# Nanobody substitutions against a Bacillota glutaredoxin domain

The target was a glutaredoxin domain-containing protein from Bacillota.

Target sequence: MKLIMYGTEICPDCVKAKEALMNSKDIELDYRNITDNTATLKEFLSYRDHDELFTQVKEDGRIGIPFFILEDGTKTLEISDFILLDTIEDDNTKNSCSIDGKGHC

Starting nanobody, numbered sequentially along the chain: QVQLQESGGGLVQAGGSLRLSCAASGTDVSINYLGWYRQAPGKEREFVATILRRGITNYADSVKGRFTISRDNAKNTVYLQMNSLKPEDTAVYYCAVWDARDGGRRYWGQGTQVTVSS

Modelled complex:
């Protein structure tokens, strides 16, 4: 499965998602780091500014990452929509980016 | 071992309807990313419809408003309701499952023929 992910290395949820996706043999990850350059940031913002997926993100004052575009063009902010993370034993439930379980910065 | 079995294909006149079914075993439809693809003779397999674990759906532009993907978790089955069928909908239709417990590994069914006559 070809998959685009927008994220950054300073977002803990993005790091966790990137690691899980890179360990999957059936996923061809196109990782786009929005803090690498302004072109990548502008690509991400073109979605964030216009796609209704981000309406609640903007109301909540969040960035909206990690952001995924699936092979069929489906957009989601939730990795659990298409893969289960092997994080059953993750005791670090107090990530600073998400206290309500939505998993976003 | 994942097995997907499509059914419900056949010959139908233009403007007609068909409902395709995909019975799954060895994987749990309720937690998986699911889809329908189709392949016409001499063409590449193309996306038709998908449904995410949380129920968000996506459709190819050519089928929007005519086709509906759904699932029945109790029967471990995926459906494609196809309405207002056109001759260009003629293809072999394939069920697809991305197994969420197996890192998103994709499985295909054997396909079911849909033929729409004018």

Every complex described here was modeled, and every binding outcome is a prediction rather than a measurement.

## The target's Asp72 loop and the binder's CDR3

The first variant carried N58H in CDR2, where Asn58 had hydrogen-bonded to the target's Asp72, including its backbone, and to Thr74. Predicted binding was far weaker than for the starting design. No reliable binding mode emerged, perhaps because a histidine ring fitted poorly where the compact amide had sat.

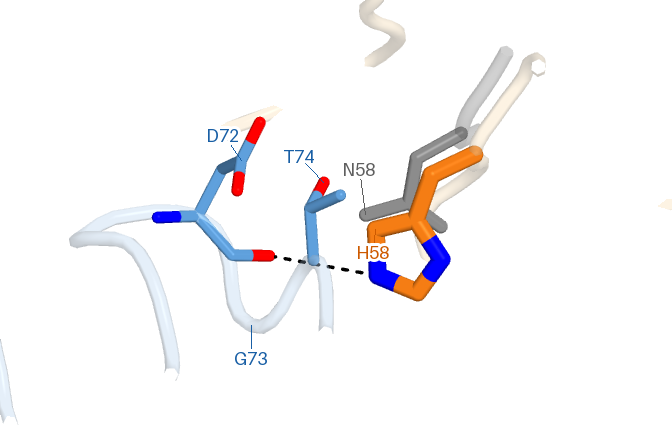
N58H beside target Asp72, Gly73 and Thr74, with the old side chain gray, the new one orange and the target's residues blue. These views use one predicted model apiece and draw its polar contacts as dashes; the discussion ignores those that don't recur across predictions.

A100P, R101Y and G104L came together in CDR3. Ala100 had lain against target Ile83 and Leu84, sharing a backbone hydrogen bond with the latter; Arg101 had touched Leu84; and Gly104 had only grazed the target. This variant underperformed badly in silico and could not be placed with confidence. Proline lacks a backbone NH and may have disrupted the bond to Leu84, though no substitution was tested alone.

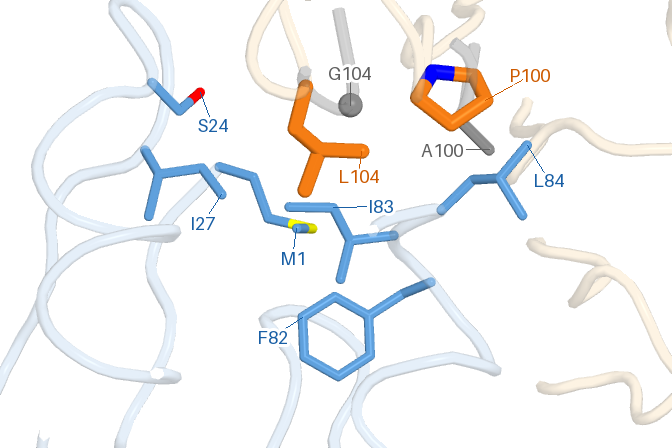
G104L and A100P near target Met1, Ser24, Ile27, Phe82, Ile83 and Leu84.

R105K changed a CDR3 arginine that rested against target Asp26. The variant scored above the starting design and became the working design. Lysine kept both that contact and a positive charge suited to an acidic neighbor, so the contacts did not explain the gain.

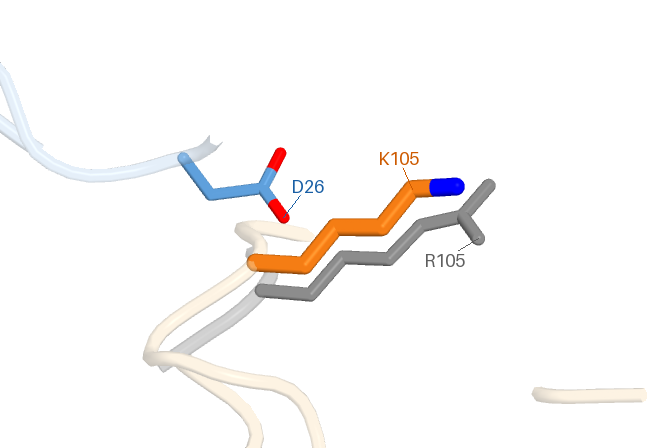
R105K next to target Asp26.

The next variant combined N58P, G103L and the reversion K105R. Asn58 had bonded to target Asp72 and Thr74, the backbone of Gly103 to target Ser24, and Lys105 had touched target Asp26. It was expected to be a weaker binder than the working design.

Pro58 still touched Asp72 but made no hydrogen bonds, while Leu103 kept the Ser24 bond and reached target Asn23. Arg105 sat near the like charge of target Lys25, and the binder's Arg106 traded a salt bridge with target Glu71 for contacts with Asp26. Lost bonds and repulsion could both have contributed. Since this complex held together without the Asn58 bonds, their loss alone probably did not account for the histidine result.

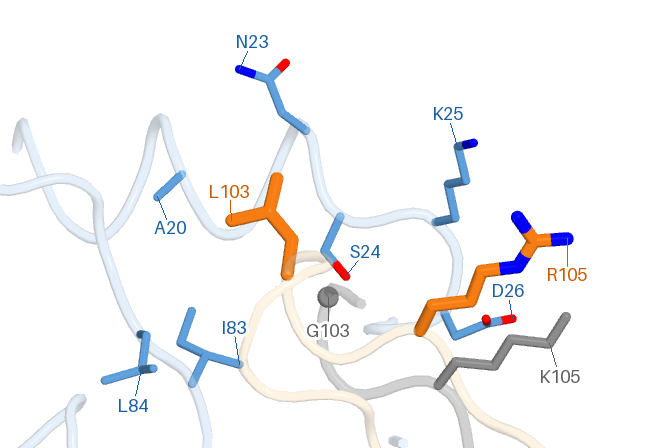
G103L and K105R among target Asn23, Ser24, Lys25 and Asp26.

R106T replaced the CDR3 arginine that formed the salt bridge with target Glu71. The variant scored far below the working design, and its placement was uncertain. Threonine is short and neutral, which suggested that the interface as it then stood relied on that charge pair.

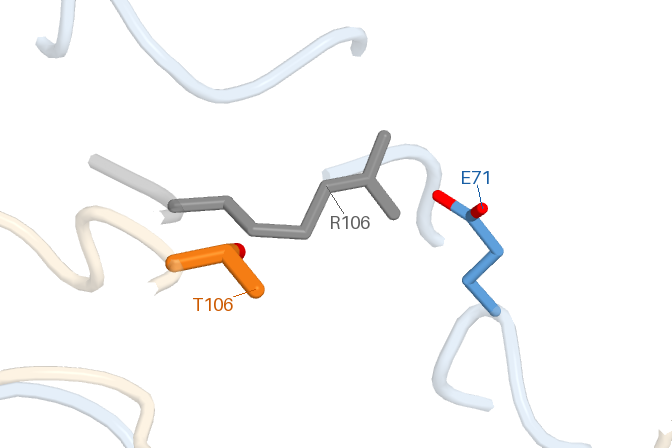
R106T and target Glu71.

## Around the target's Met1, Asp81 and Phe82

R54T, W98F and G104L were made together. Arg54 in CDR2 had touched target Glu78 and formed a salt bridge with Asp81. In CDR3, Trp98 had leaned on target Met1, and Gly104 had just brushed Met1, Asp26 and Ile83. Predicted binding was stronger, and all three substitutions joined Lys105 in the working design.

Thr54 hydrogen-bonded to Asp81, Phe98 stayed on Met1, and Leu104 settled against target Met1, Ile27, Phe82 and Ile83. The binder's Leu52 also reached target Leu70 and its Arg53 reached Phe82 and Ile83, although Asn58 lost a bond to Asp72. Covering a hydrophobic patch that glycine had left open was a plausible source of the gain, but the credit could not be divided. The result did make G104L a less likely culprit in the earlier CDR3 combination.

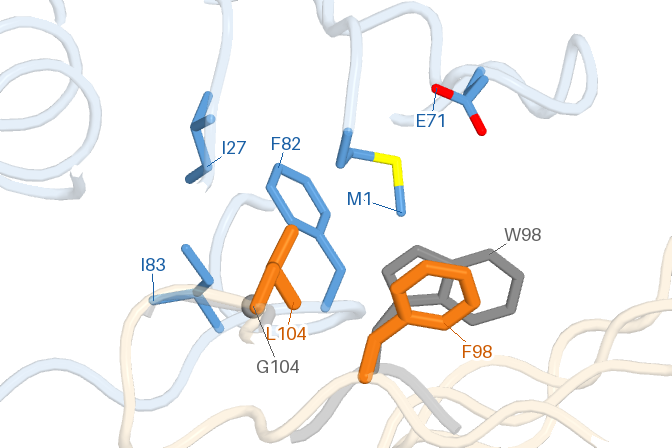
G104L and W98F with target Met1, Ile27, Phe82 and Ile83.

G103Q added a side chain to the glycine whose backbone bonded to target Ser24. It underperformed the working design in silico. Gln103 kept the bond and lay against Ser24, but the binder's Tyr33, in CDR1, lost touch with target Phe82. The added bulk may have shifted the nanobody on the hydrophobic patch.

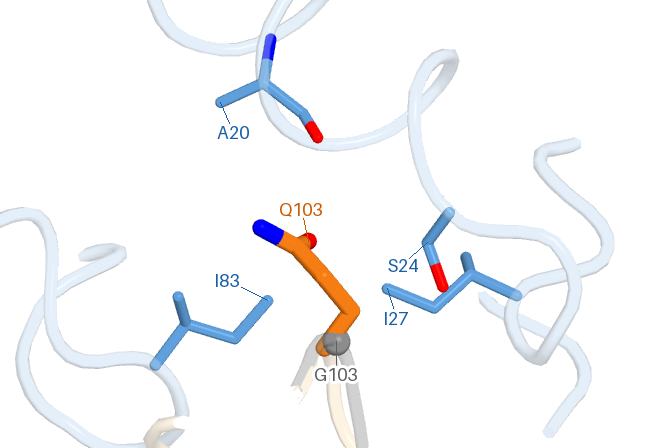
G103Q near target Ala20, Ser24, Ile27 and Ile83.

Another variant brought in L52F, L104G and K105L. Leu52 had sat against target Leu70, Thr74 and Asp81, Leu104 on the patch around Phe82, and Lys105 beside Asp26. It was expected to be a much weaker binder, and modeling found no dependable complex. Uncovering the patch, crowding CDR2 and removing the charge beside Asp26 were all possible causes.

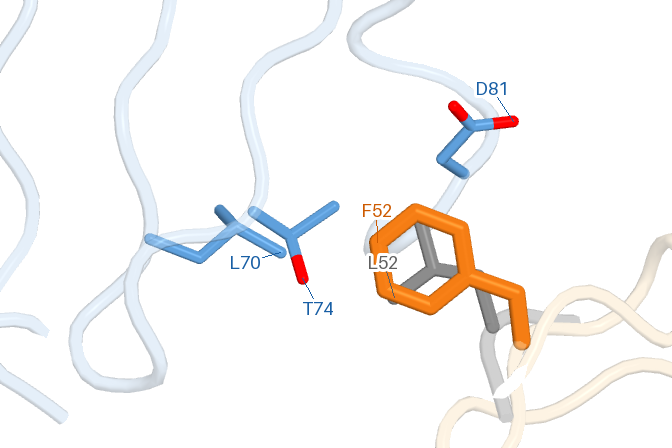
L52F with target Leu70, Thr74 and Asp81.

## The target's Ser80 to Leu84 stretch and Glu71

R53T, G103S and R106K followed. Arg53 in CDR2 had run along target residues Ser80 to Leu84, bonding to the backbones of Ser80 and Asp81. Gly103 had bonded to target Ser24, and Arg106 had paired with Glu71. The variant fell far below the working design in silico, with no convincing docking. Threonine could hardly span the surface that Arg53 had covered, though the other substitutions may have mattered too.

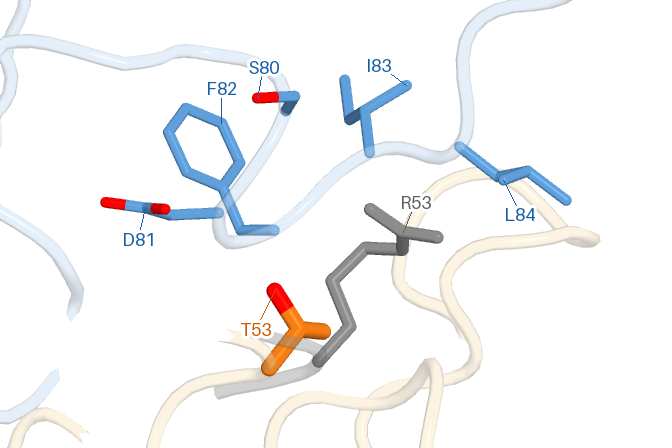
R53T along target Ser80, Asp81, Phe82, Ile83 and Leu84.

R53L was then combined with A100M and G103Y. Besides Arg53 on that same stretch, these replaced Ala100, which touched target Ile83 and bonded to the Leu84 backbone, and Gly103 at Ser24. Predicted binding was much weaker, and the binding mode was unresolved. Leucine offered no polar side chain, and the larger CDR3 residues may have obstructed close backbone contacts.

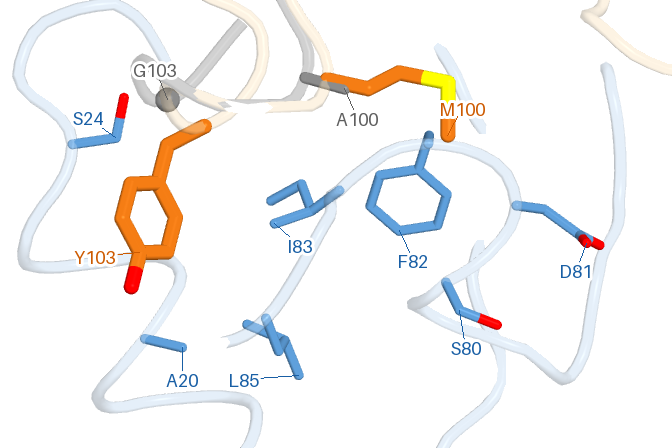
G103Y and A100M near target Ala20, Ser24, Phe82 and Ile83.

R106T was tried again, now alongside Thr54, Phe98 and Leu104, with Arg106 still bridging to target Glu71. This time it outperformed the working design in silico and was carried forward. Thr106 made no persistent contact with the target, and the binder's Arg53 lost its touch on Ile83, so the contacts did not account for the improvement. Perhaps the intervening substitutions had made the salt bridge dispensable. The same change had given opposite results in two backgrounds.

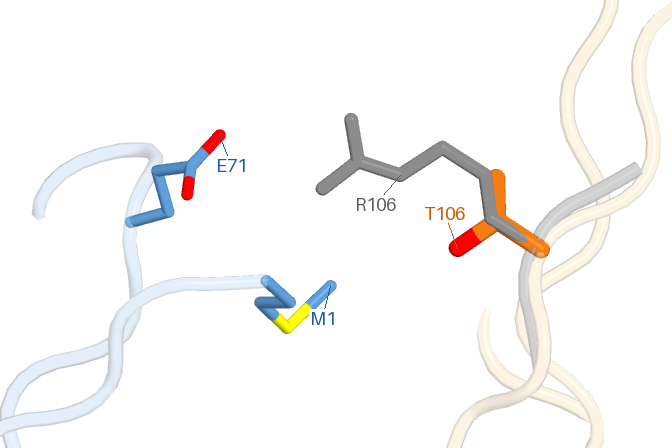
R106T with target Met1 and Glu71.

## CDR3 side chains facing the target's Met1

F98V exchanged the aromatic ring lying on target Met1 for a small branched side chain. Predicted binding dropped sharply, and no trustworthy complex formed. Tryptophan and phenylalanine had both made this contact, so valine was probably too short to cover the methionine.

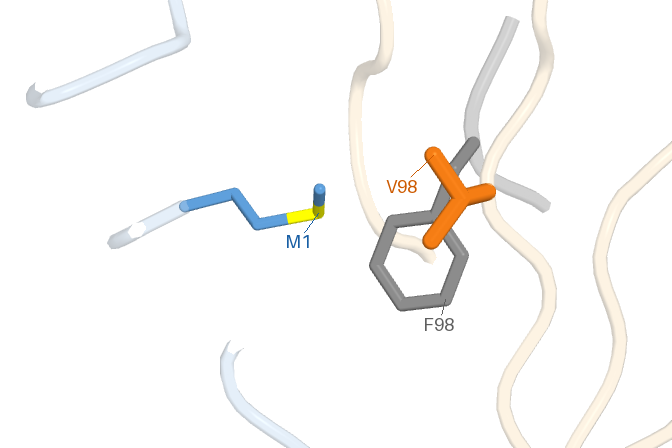
F98V and target Met1.

L104V shortened the leucine that contacted target Met1, Ile27, Phe82 and Ile83. The variant scored far below the working design and had no well-defined position on the target. Valine branches close to the backbone, and it may have constrained the loop without reaching across the patch.

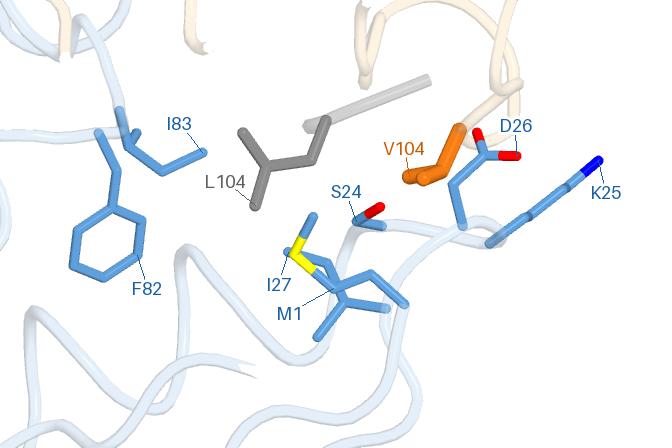
L104V, laid onto the earlier design's pose, with target Met1, Ile27, Phe82 and Ile83.

L104W put a much larger side chain in place of the same leucine. It was expected to be a far weaker binder, again without a credible placement. The indole was probably too bulky for the space. Glycine had been tolerated here in earlier designs, so fit seemed to matter more than hydrophobicity alone.

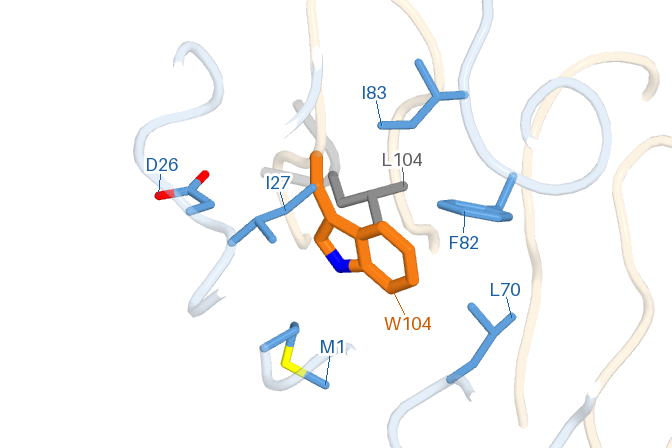
L104W among target Met1, Ile27, Leu70, Phe82 and Ile83.

## CDR2 and the loops beside it

T50D, A100W and G103N were introduced together. Thr50 in CDR2 had hydrogen-bonded to target Asp72, while Ala100 and Gly103 had made their backbone bonds to target Leu84 and Ser24. The variant underperformed heavily in silico, leaving the binding geometry in doubt. An aspartate would be expected to repel Asp72, and tryptophan may have crowded Ile83 and Leu84, but neither effect was isolated.

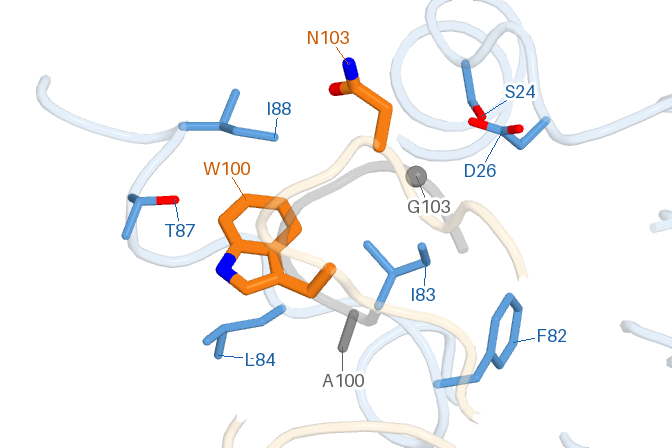
A100W and G103N, laid onto the earlier design's pose, near target Ser24, Asp26, Ile83 and Leu84.

The next set was Y33G, R53K and I56E. Tyr33 had contacted target Met1, Leu70 and Phe82 and hydrogen-bonded to Asp72. Arg53 had gripped the short helix at target Ser80, and Ile56 had skimmed Thr74 and Asp81. Predicted binding was far weaker, with no reliable complex. Losing the tyrosine, which served both nonpolar and polar partners, was a likely cause, and a glutamate near Asp81 may have added repulsion.

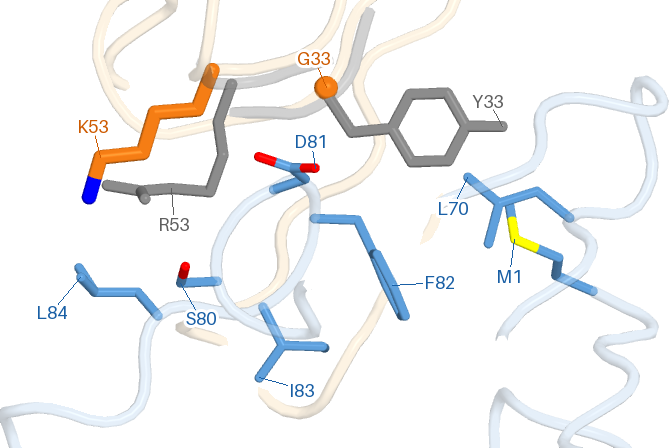
R53K and Y33G, laid onto the earlier design's pose, with target Met1, Leu70, Ser80, Asp81 and Phe82.

T54S, R101L and G103P changed residues that had, respectively, bonded to target Asp81, touched Leu84 and bonded to Ser24. The variant scored far below the working design.

Ser54 still bonded to Asp81 and Leu101 still touched Leu84, but Pro103 lost the Ser24 bond and lay against target Asp26, Ile27 and Ile83. Despite some added contacts elsewhere, the binder's Tyr33 lost its bond to Asp72, and Arg53 no longer rested against Ser80 and Phe82. Proline may have reshaped CDR3 and displaced the nanobody, although it was not tested alone.

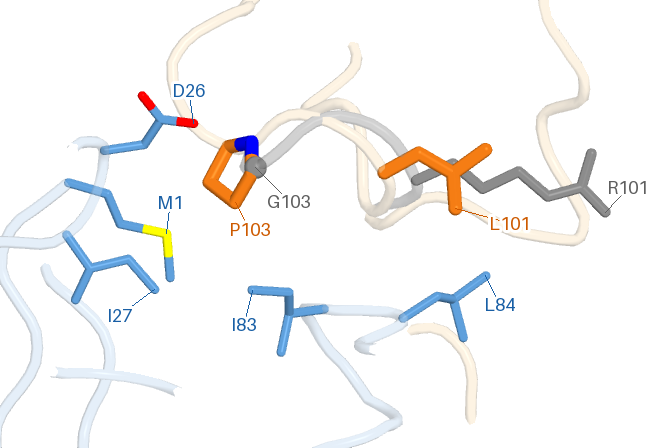
G103P and R101L, with the old binder laid onto the new pose, near target Asp26, Ile27, Ile83 and Leu84.

I56L altered the branching of a CDR2 residue only marginally in contact with target Thr74 and Asp81. It was expected to be a weaker binder, so isoleucine stayed. Leu56 grazed only Thr74, a difference too slight to explain the result.

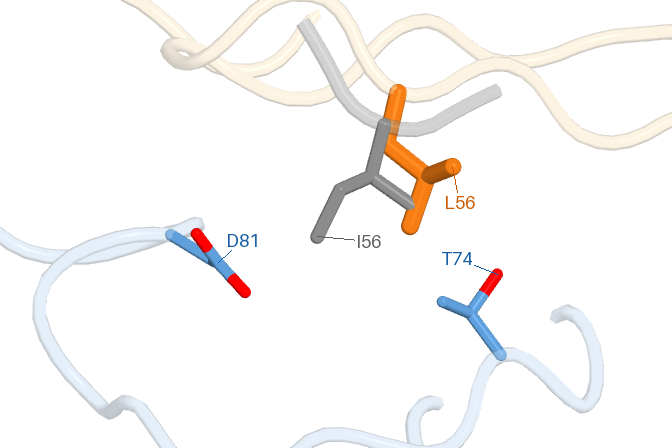
I56L beside target Thr74 and Asp81.

## The assembled interface

The best design overall carried R54T, W98F, G104L, R105K and R106T. Its interface was modeled with confidence, and its predicted binding was far stronger than that of the starting nanobody.

Final sequence: QVQLQESGGGLVQAGGSLRLSCAASGTDVSINYLGWYRQAPGKEREFVATILRTGITNYADSVKGRFTISRDNAKNTVYLQMNSLKPEDTAVYYCAVFDARDGLKTYWGQGTQVTVSS

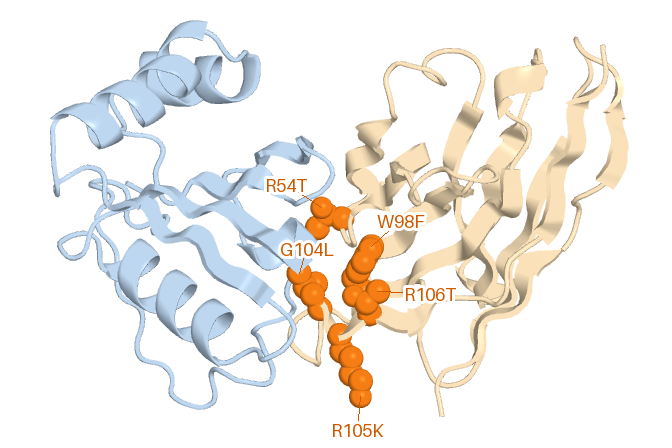
The whole final complex, with the target pale blue, the binder pale orange and side chains that differ from the start as orange spheres.

The predictions favored a binder that covered the target's hydrophobic patch of Met1, Ile27, Leu70, Phe82 and Ile83 with well-fitted side chains: tyrosine at binder position 33, an aromatic ring at 98, and leucines at 52 and 104. Around that patch, they favored neutral hydrogen-bonding residues, with binder Tyr33, Thr50 and Asn58 at target Asp72 and Thr54 at Asp81. The binder's long Arg53 followed the target's Ser80 helix, and Lys105 was preferred to arginine beside Asp26. Small residues, Ala100 and Gly103, suited the backbone bonds to target Leu84 and Ser24.

The predictions argued against histidine at binder position 58, valine at 98, valine or tryptophan at 104, and a side chain in place of Gly103. Replacing Arg53 or Ala100, or adding acidic residues near the target's aspartates, also looked unfavorable, though only ever in combinations. Threonine was favored over the Glu71 salt bridge at position 106 only once Thr54, Phe98 and Leu104 were in place.